Client: The target is MobC, a bacterial plasmid mobilization relaxosome protein: MEKRTREIKIRLTDSEHQRLIDRCDRTHLAEWLRQLGLGEHTSRKRRLPDVAPELLRQVSGIGNNLNQIARRLNQLDGLNPTDRVSLLAVLNSLDRNLSELLEQHRDR

The starting design is a 69-residue minibinder: NNSENGEESEYERMRRELRRILIVDTRMYLELLRRLKRKFKREGDEETYIKVKNLIEKYEKELKKLEAQ

The predicted pose of the binder on its target:
Amino acid sequence: MEKRTREIKIRLTDSEHQRLIDRCDRTHLAEWLRQLGLGEHTSRKRRLPDVAPELLRQVSGIGNNLNQIARRLNQLDGLNPTDRVSLLAVLNSLDRNLSELLEQHRDR
Amino acid sequence: NNSENGEESEYERMRRELRRILIVDTRMYLELLRRLKRKFKREGDEETYIKVKNLIEKYEKELKKLEAQ
């Protein structure tokens, strides 16, 4: 096993340092940076178990928006402009959120 | 089943489950969009009717892609 005898020094702002720590998925930051730089690190985007809580929150958000639309439809005899704007805003939010989830799933 | 497919099977199982949930959500959204389409057509809201019609077309395509996997 080859010994590691070379070092580099990287100056960071406090913000950059914290952002790297937050993103690091290894025990040691230096190991993670080395793996990334050498092209030896596995993409985090394809590790479904790591993102499962976020995906569940996004799916729950879609369900809540769908329920909101259903409630508004049941309450409306006719549409005044304020109700129309509100429905359009919820539709746009659902389109954005569902489109994002579909793209993330299709990418792997 | 089994140990040989453990990690890869778990990953594929979770992706298959997520696809199922996305199919359900997309079908629910389409059903709601179709109800909105009829409502806005009855009320003469042409601008919203066209927007909803375009969303239906988009998500019918997305649903086909999901179901073909």

What does the site look like?

Consultant: It is a largely hydrophobic, helical surface. The binder's first helix lies along target I62, L66, L73, L91 and L98, while its second meets L102 and the polar D95, S99 and R106. Both the structures and the binding effects here are predictions from computer models, not measurements. Each step makes one or more binder swaps in the parent, meaning the best design so far.

Client: Compare E43→K with the parent: which binds more tightly?

Consultant: Neither; the predictions look equivalent. Binder E43, in the first helix, rests against target L79, whereas lysine only grazes G78 and L79. Neither forms a salt bridge, which may be why reversing the charge matters so little. The parent stays.

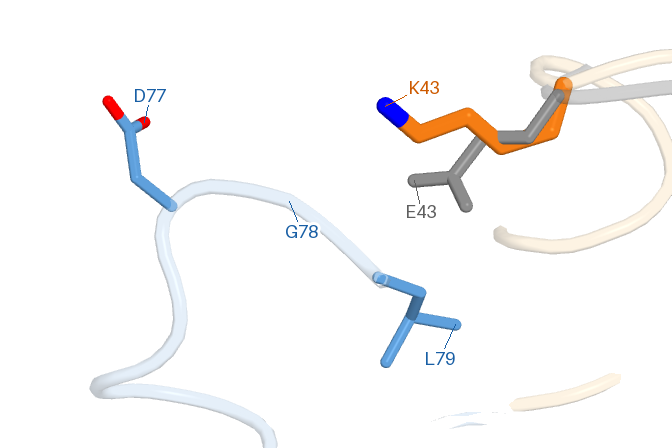
E43→K near target D77, G78 and L79, with the old side chain gray, the new one orange and target residues blue. Each close-up shows one of several predicted models, with close polar atoms joined by dashes; the description keeps to bonds found in a majority of the models.

Client: Any binding benefit from Y11→R + Y59→F?

Consultant: None; the pair is a predicted liability and is dropped. In the parent, binder Y11 touches target L48, and Y59, in the second helix, hydrogen-bonds to target D95 while lying against L98 and L102. Phenylalanine lacks the hydroxyl for that bonding, but the variant cannot be placed reliably, and either swap could be responsible.

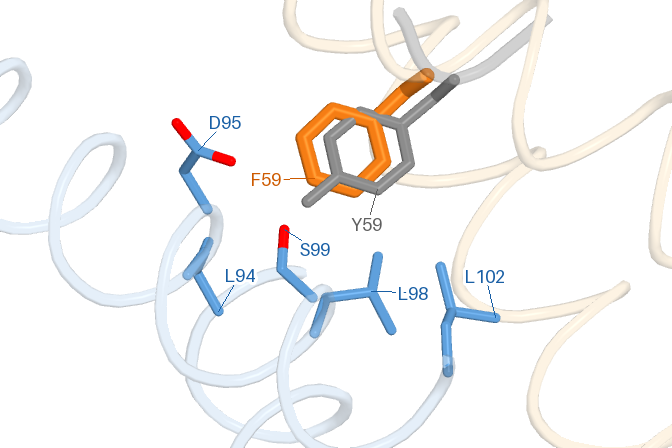
Y59→F beside target L94, D95, L98, S99 and L102.

Client: Does L33→W make the binder stick better?

Consultant: No, it makes predicted binding worse, so the leucine stays. Binder L33, in the first helix, only brushes target L91. Tryptophan may be too bulky there, though without a dependable model of the complex that remains a guess.

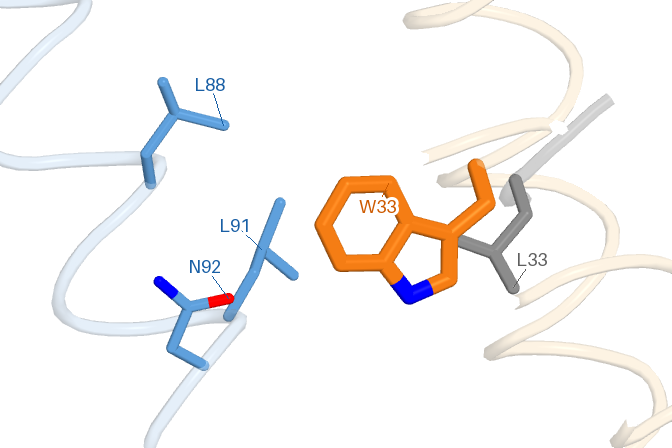
L33→W near target L88, L91 and N92.

Client: Is binding better after T26→I, or not?

Consultant: Better, yes, by prediction, and this becomes the parent. Binder T26, in the first helix, hardly reaches target L98 and L102, while isoleucine settles against L102. Trading a hydroxyl for more hydrocarbon plausibly suits this leucine-rich patch, although neighboring contacts rearrange too.

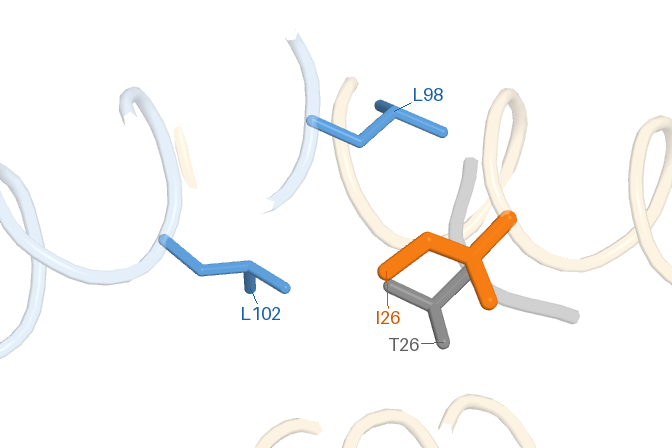
T26→I beside target L98 and L102.

Client: Briefly: Y29→F and binding?

Consultant: No predicted effect, so the parent stands. Binder Y29, in the first helix, sits among target L66, L91, L94 and L98 and hydrogen-bonds to the L91 backbone. Phenylalanine loses the bond but keeps those leucine contacts, suggesting that the ring does the useful work.

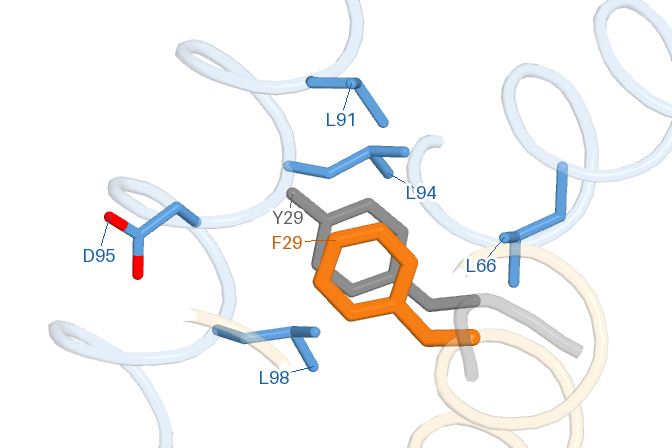
Y29→F among target L66, L91, L94, D95 and L98.

Client: Classify Y29→F + Y59→M as affinity-enhancing, affinity-reducing or neutral.

Consultant: Strongly affinity-reducing in the prediction, and discarded. The pair removes the binder tyrosines that hydrogen-bond to target L91, D95 and S99, and no trustworthy bound arrangement emerges. Since Y29→F alone is tolerated, suspicion falls on Y59→M or on the combination.

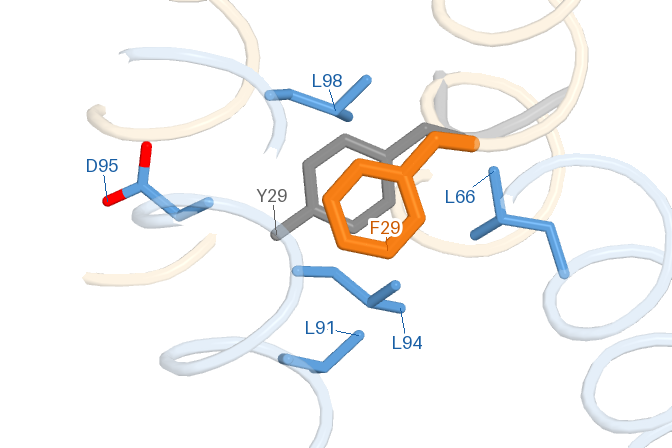
Y29→F, overlaid on the parent's pose, with target L66, L91, L94, D95 and L98.

Client: Which binds more tightly, the D25→L variant or the parent?

Consultant: The variant, as modelled, so it takes over as parent. Binder D25, in the first helix, touches target V59, placing a charge against a greasy surface. Leucine instead contacts target I62 and L98. The likely gain is better hydrophobic contact without the cost of stripping water from a carboxylate.

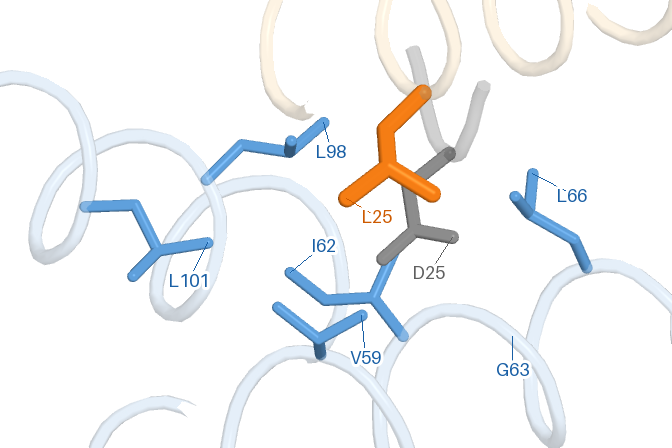
D25→L amid target V59, I62, G63, L66, L98 and L101.

Client: Any benefit from Y59→M by itself?

Consultant: No predicted benefit, no harm, and the parent keeps its tyrosine. Methionine gives up the hydrogen bonds to target D95 and S99 and only skims D95, L98 and L102. New contacts, such as binder L55 with target L91, may compensate. Those hydrogen bonds therefore seem dispensable in this parent, which has L25 and still has Y29.

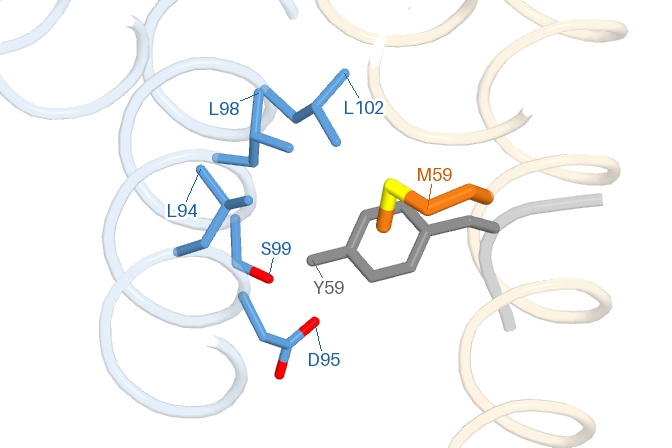
Y59→M beside target L94, D95, L98, S99 and L102.

Client: Does L32→A + E62→F help the binder hold on?

Consultant: No, predicted binding stays roughly where it is, and neither swap is kept. Binder L32, in the first helix, contacts target L66, I69 and A70; alanine just grazes I69 and L73. In the second helix, F62 retains the glutamate's contact with target L102 but loses its salt bridge to R106. Both swaps may be mild, or their effects may cancel.

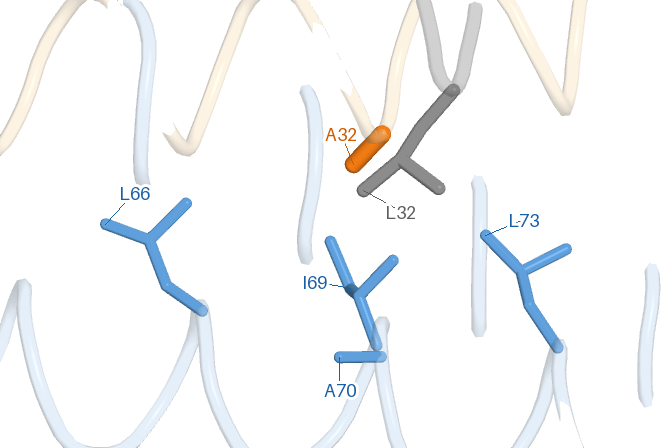
L32→A facing target L66, I69, A70 and L73.

Client: Is binding better after L25→D + T48→S, or not?

Consultant: Not. It is predicted to be worse, so the parent stays. Aspartate at binder position 25 still touches target I62 but loses L98. At position 48, in the second helix, threonine and serine both make only glancing contact with target L88. The returning charge is the likelier cause, since D25→L alone is favorable.

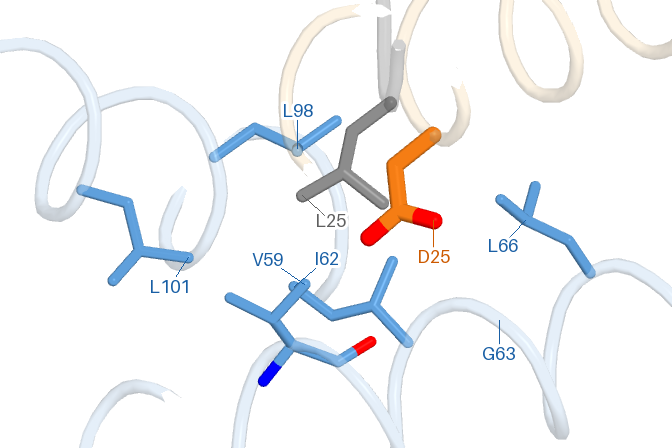
L25→D amid target V59, I62, G63, L66, L98 and L101.

Client: Briefly: L22→F + Y59→Q and binding?

Consultant: The pair badly impairs predicted binding and is dropped. Binder L22, in the first helix, nestles against target L101, L102 and H105, where phenylalanine could be crowded. Glutamine removes the ring that binder Y59 lays against target L98. The variant's placement is too uncertain to show which matters.

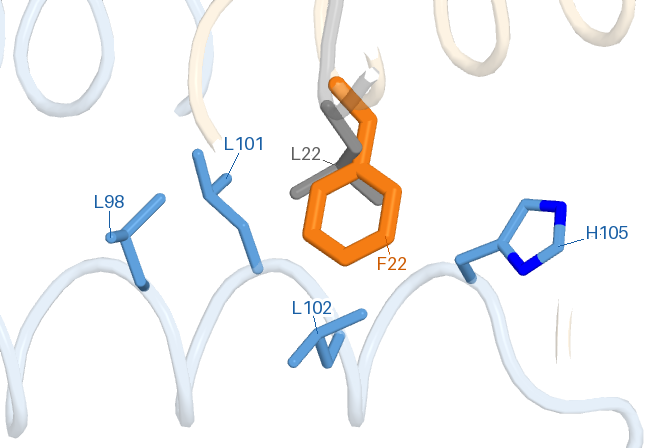
L22→F, overlaid on the parent's pose, with target L98, L101, L102 and H105.

Client: How would you classify R13→K + L18→I for affinity?

Consultant: Neutral in the prediction, leaving the parent unchanged. Both sit in the first helix, where position 13 has no lasting hold on the target with either residue. Binder I18 keeps the leucine's contacts with target L55 and H105 but loses L101 and Q104, apparently at little cost.

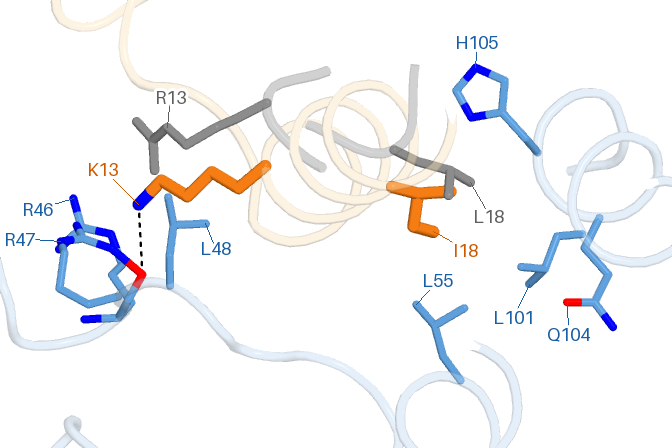
R13→K + L18→I with target R46, R47, L48, L55, L101, Q104 and H105.

Client: Set F40→I + D45→N against the parent: which binds more tightly?

Consultant: Neither is predicted to have the edge, so the parent remains. Late in the first helix, binder I40 keeps the phenylalanine's contact with target L79 but loses L87. In the binder's loop, N45 replaces a salt bridge to target R84 with a hydrogen bond. Each retains part of the original interaction, which may be enough.

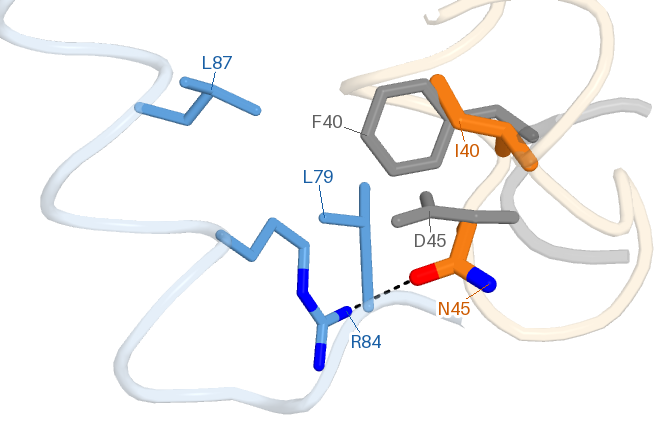
F40→I + D45→N near target L79, R84 and L87.

Client: Any binding benefit from Y29→F + Q69→E?

Consultant: Yes, a predicted benefit, and both swaps enter the parent. Binder F29 again keeps its leucine contacts while losing the backbone hydrogen bond. At the binder's C-terminus, E69 preserves the hydrogen bond to target H105 and also presses against it, bringing negative charge near target R106. Y29→F alone is neutral in an earlier parent, which points toward E69, but that swap is not isolated.

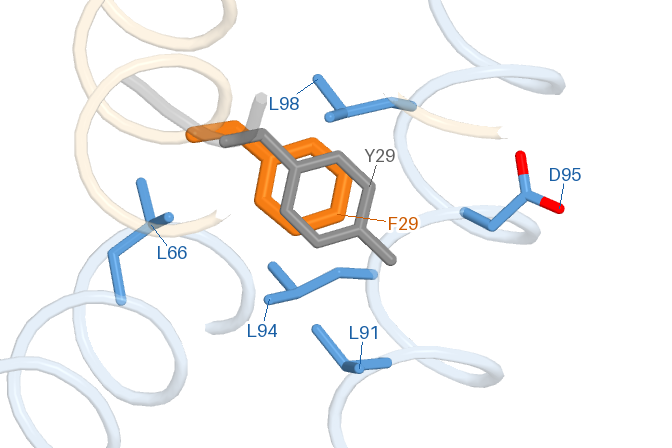
Y29→F surrounded by target L66, L91, L94, D95 and L98.

Client: Does E17→V make the binder stick better?

Consultant: No, modelled binding is about the same, and the swap is left out. Binder position 17, in the first helix, makes no consistent target contact as glutamate or valine, so the added hydrophobic surface seems to have no partner.

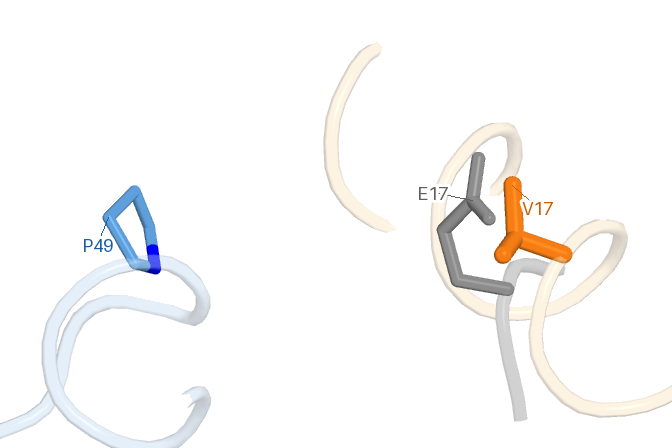
E17→V with target P49.

Client: Is binding better after R13→Q + L66→G, or not?

Consultant: Not; the prediction is worse, and the parent stands. Position 13 remains out of contact, but glycine removes the contact between binder L66, late in the second helix, and target L102. The binder shifts, and its R15, R19 and L22 lose interactions with target H105. Glycine, which also tends to destabilize helices, is the likelier cause, though the swaps come together.

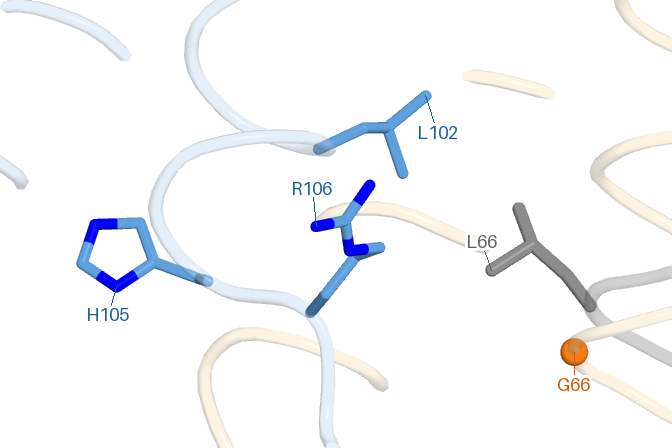
L66→G near target L102, H105 and R106.

Client: Briefly: E17→I and binding?

Consultant: No predicted effect, so it is not kept. Isoleucine is larger than valine, yet like the parent's glutamate it finds no stable contact with the target.

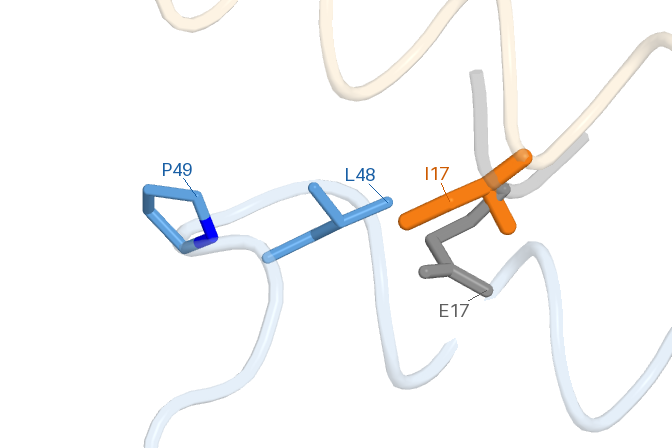
E17→I with target L48 and P49.

Client: Is E17→K affinity-enhancing, affinity-reducing or neutral?

Consultant: Neutral, as computed, and E17 stays. Lysine does not engage the target either. Negative, positive and hydrophobic side chains all fare alike, as expected for a position outside the interface.

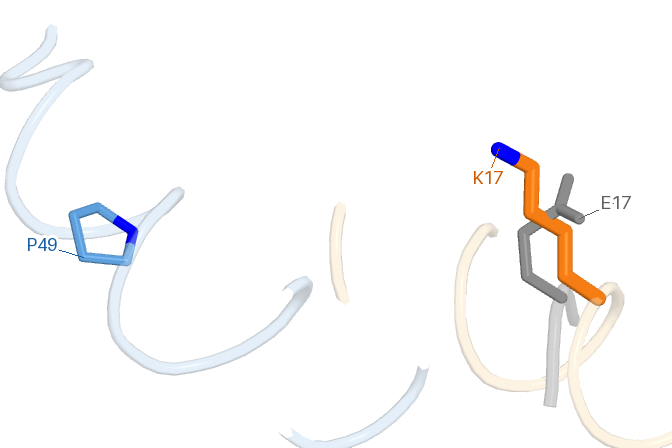
E17→K with target P49.

Client: Compare M28→R + Y49→F with the parent: which binds more tightly?

Consultant: The variant, by prediction, and it becomes the parent. In the first helix, binder R28 keeps the methionine's contact with target L66 and adds a hydrogen bond to N67. Arginine suits such a border, with a hydrocarbon stem and a polar tip. Position 49, in the second helix, stays clear of the target with either ring. R28 offers the more direct explanation, but an indirect contribution from F49 is possible.

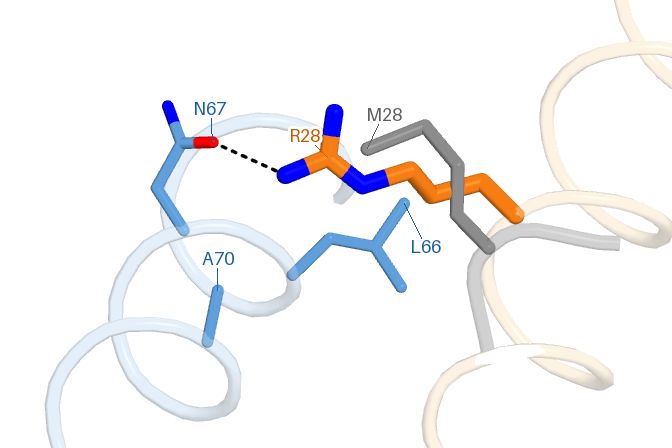
M28→R beside target L66, N67 and A70.

Client: Which design is best overall?

Consultant: The one carrying D25→L + T26→I + M28→R + Y29→F + Y49→F + Q69→E. Its interface is modelled with confidence, and it is predicted to bind far better than the starting design.

Its sequence is: NNSENGEESEYERMRRELRRILIVLIRRFLELLRRLKRKFKREGDEETFIKVKNLIEKYEKELKKLEAE

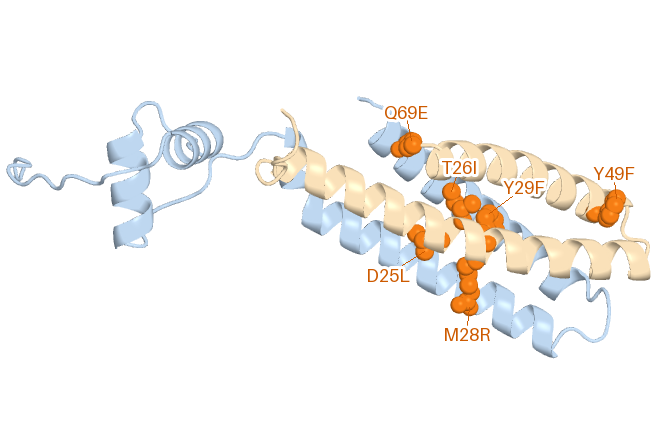
The final complex, with the target pale blue, the binder pale orange and side chains that differ from the start as orange spheres.

Client: So what does this target want from a binder?

Consultant: The predictions favor a continuous hydrophobic face on the first helix. The clearest gains come from binder L25 against target I62 and L98, and binder I26 against target L102. Binder position 29 holds an aromatic ring among the target's leucines, with the hydroxyl optional. Binder L22, L32, L36 and F40 extend that face, and binder L66 adds contact with target L102 from the second helix.

Around it, the models favor matched polar partners: binder R28 with target N67, binder K58 and Y59 with target D95 and S99, and binder E62 and E69 with target R106, which E69 reaches in the final model. Not all are essential, and R28 and E69 earn their places only alongside other swaps.

The predictions argue against aspartate at binder position 25 and tryptophan at 33, and less certainly against glycine at 66. Y59 is safest retained: methionine alone is tolerated, but every paired swap involving that position lowers predicted binding. Swaps at position 17, which finds nothing to hold on the target, offer no predicted gain.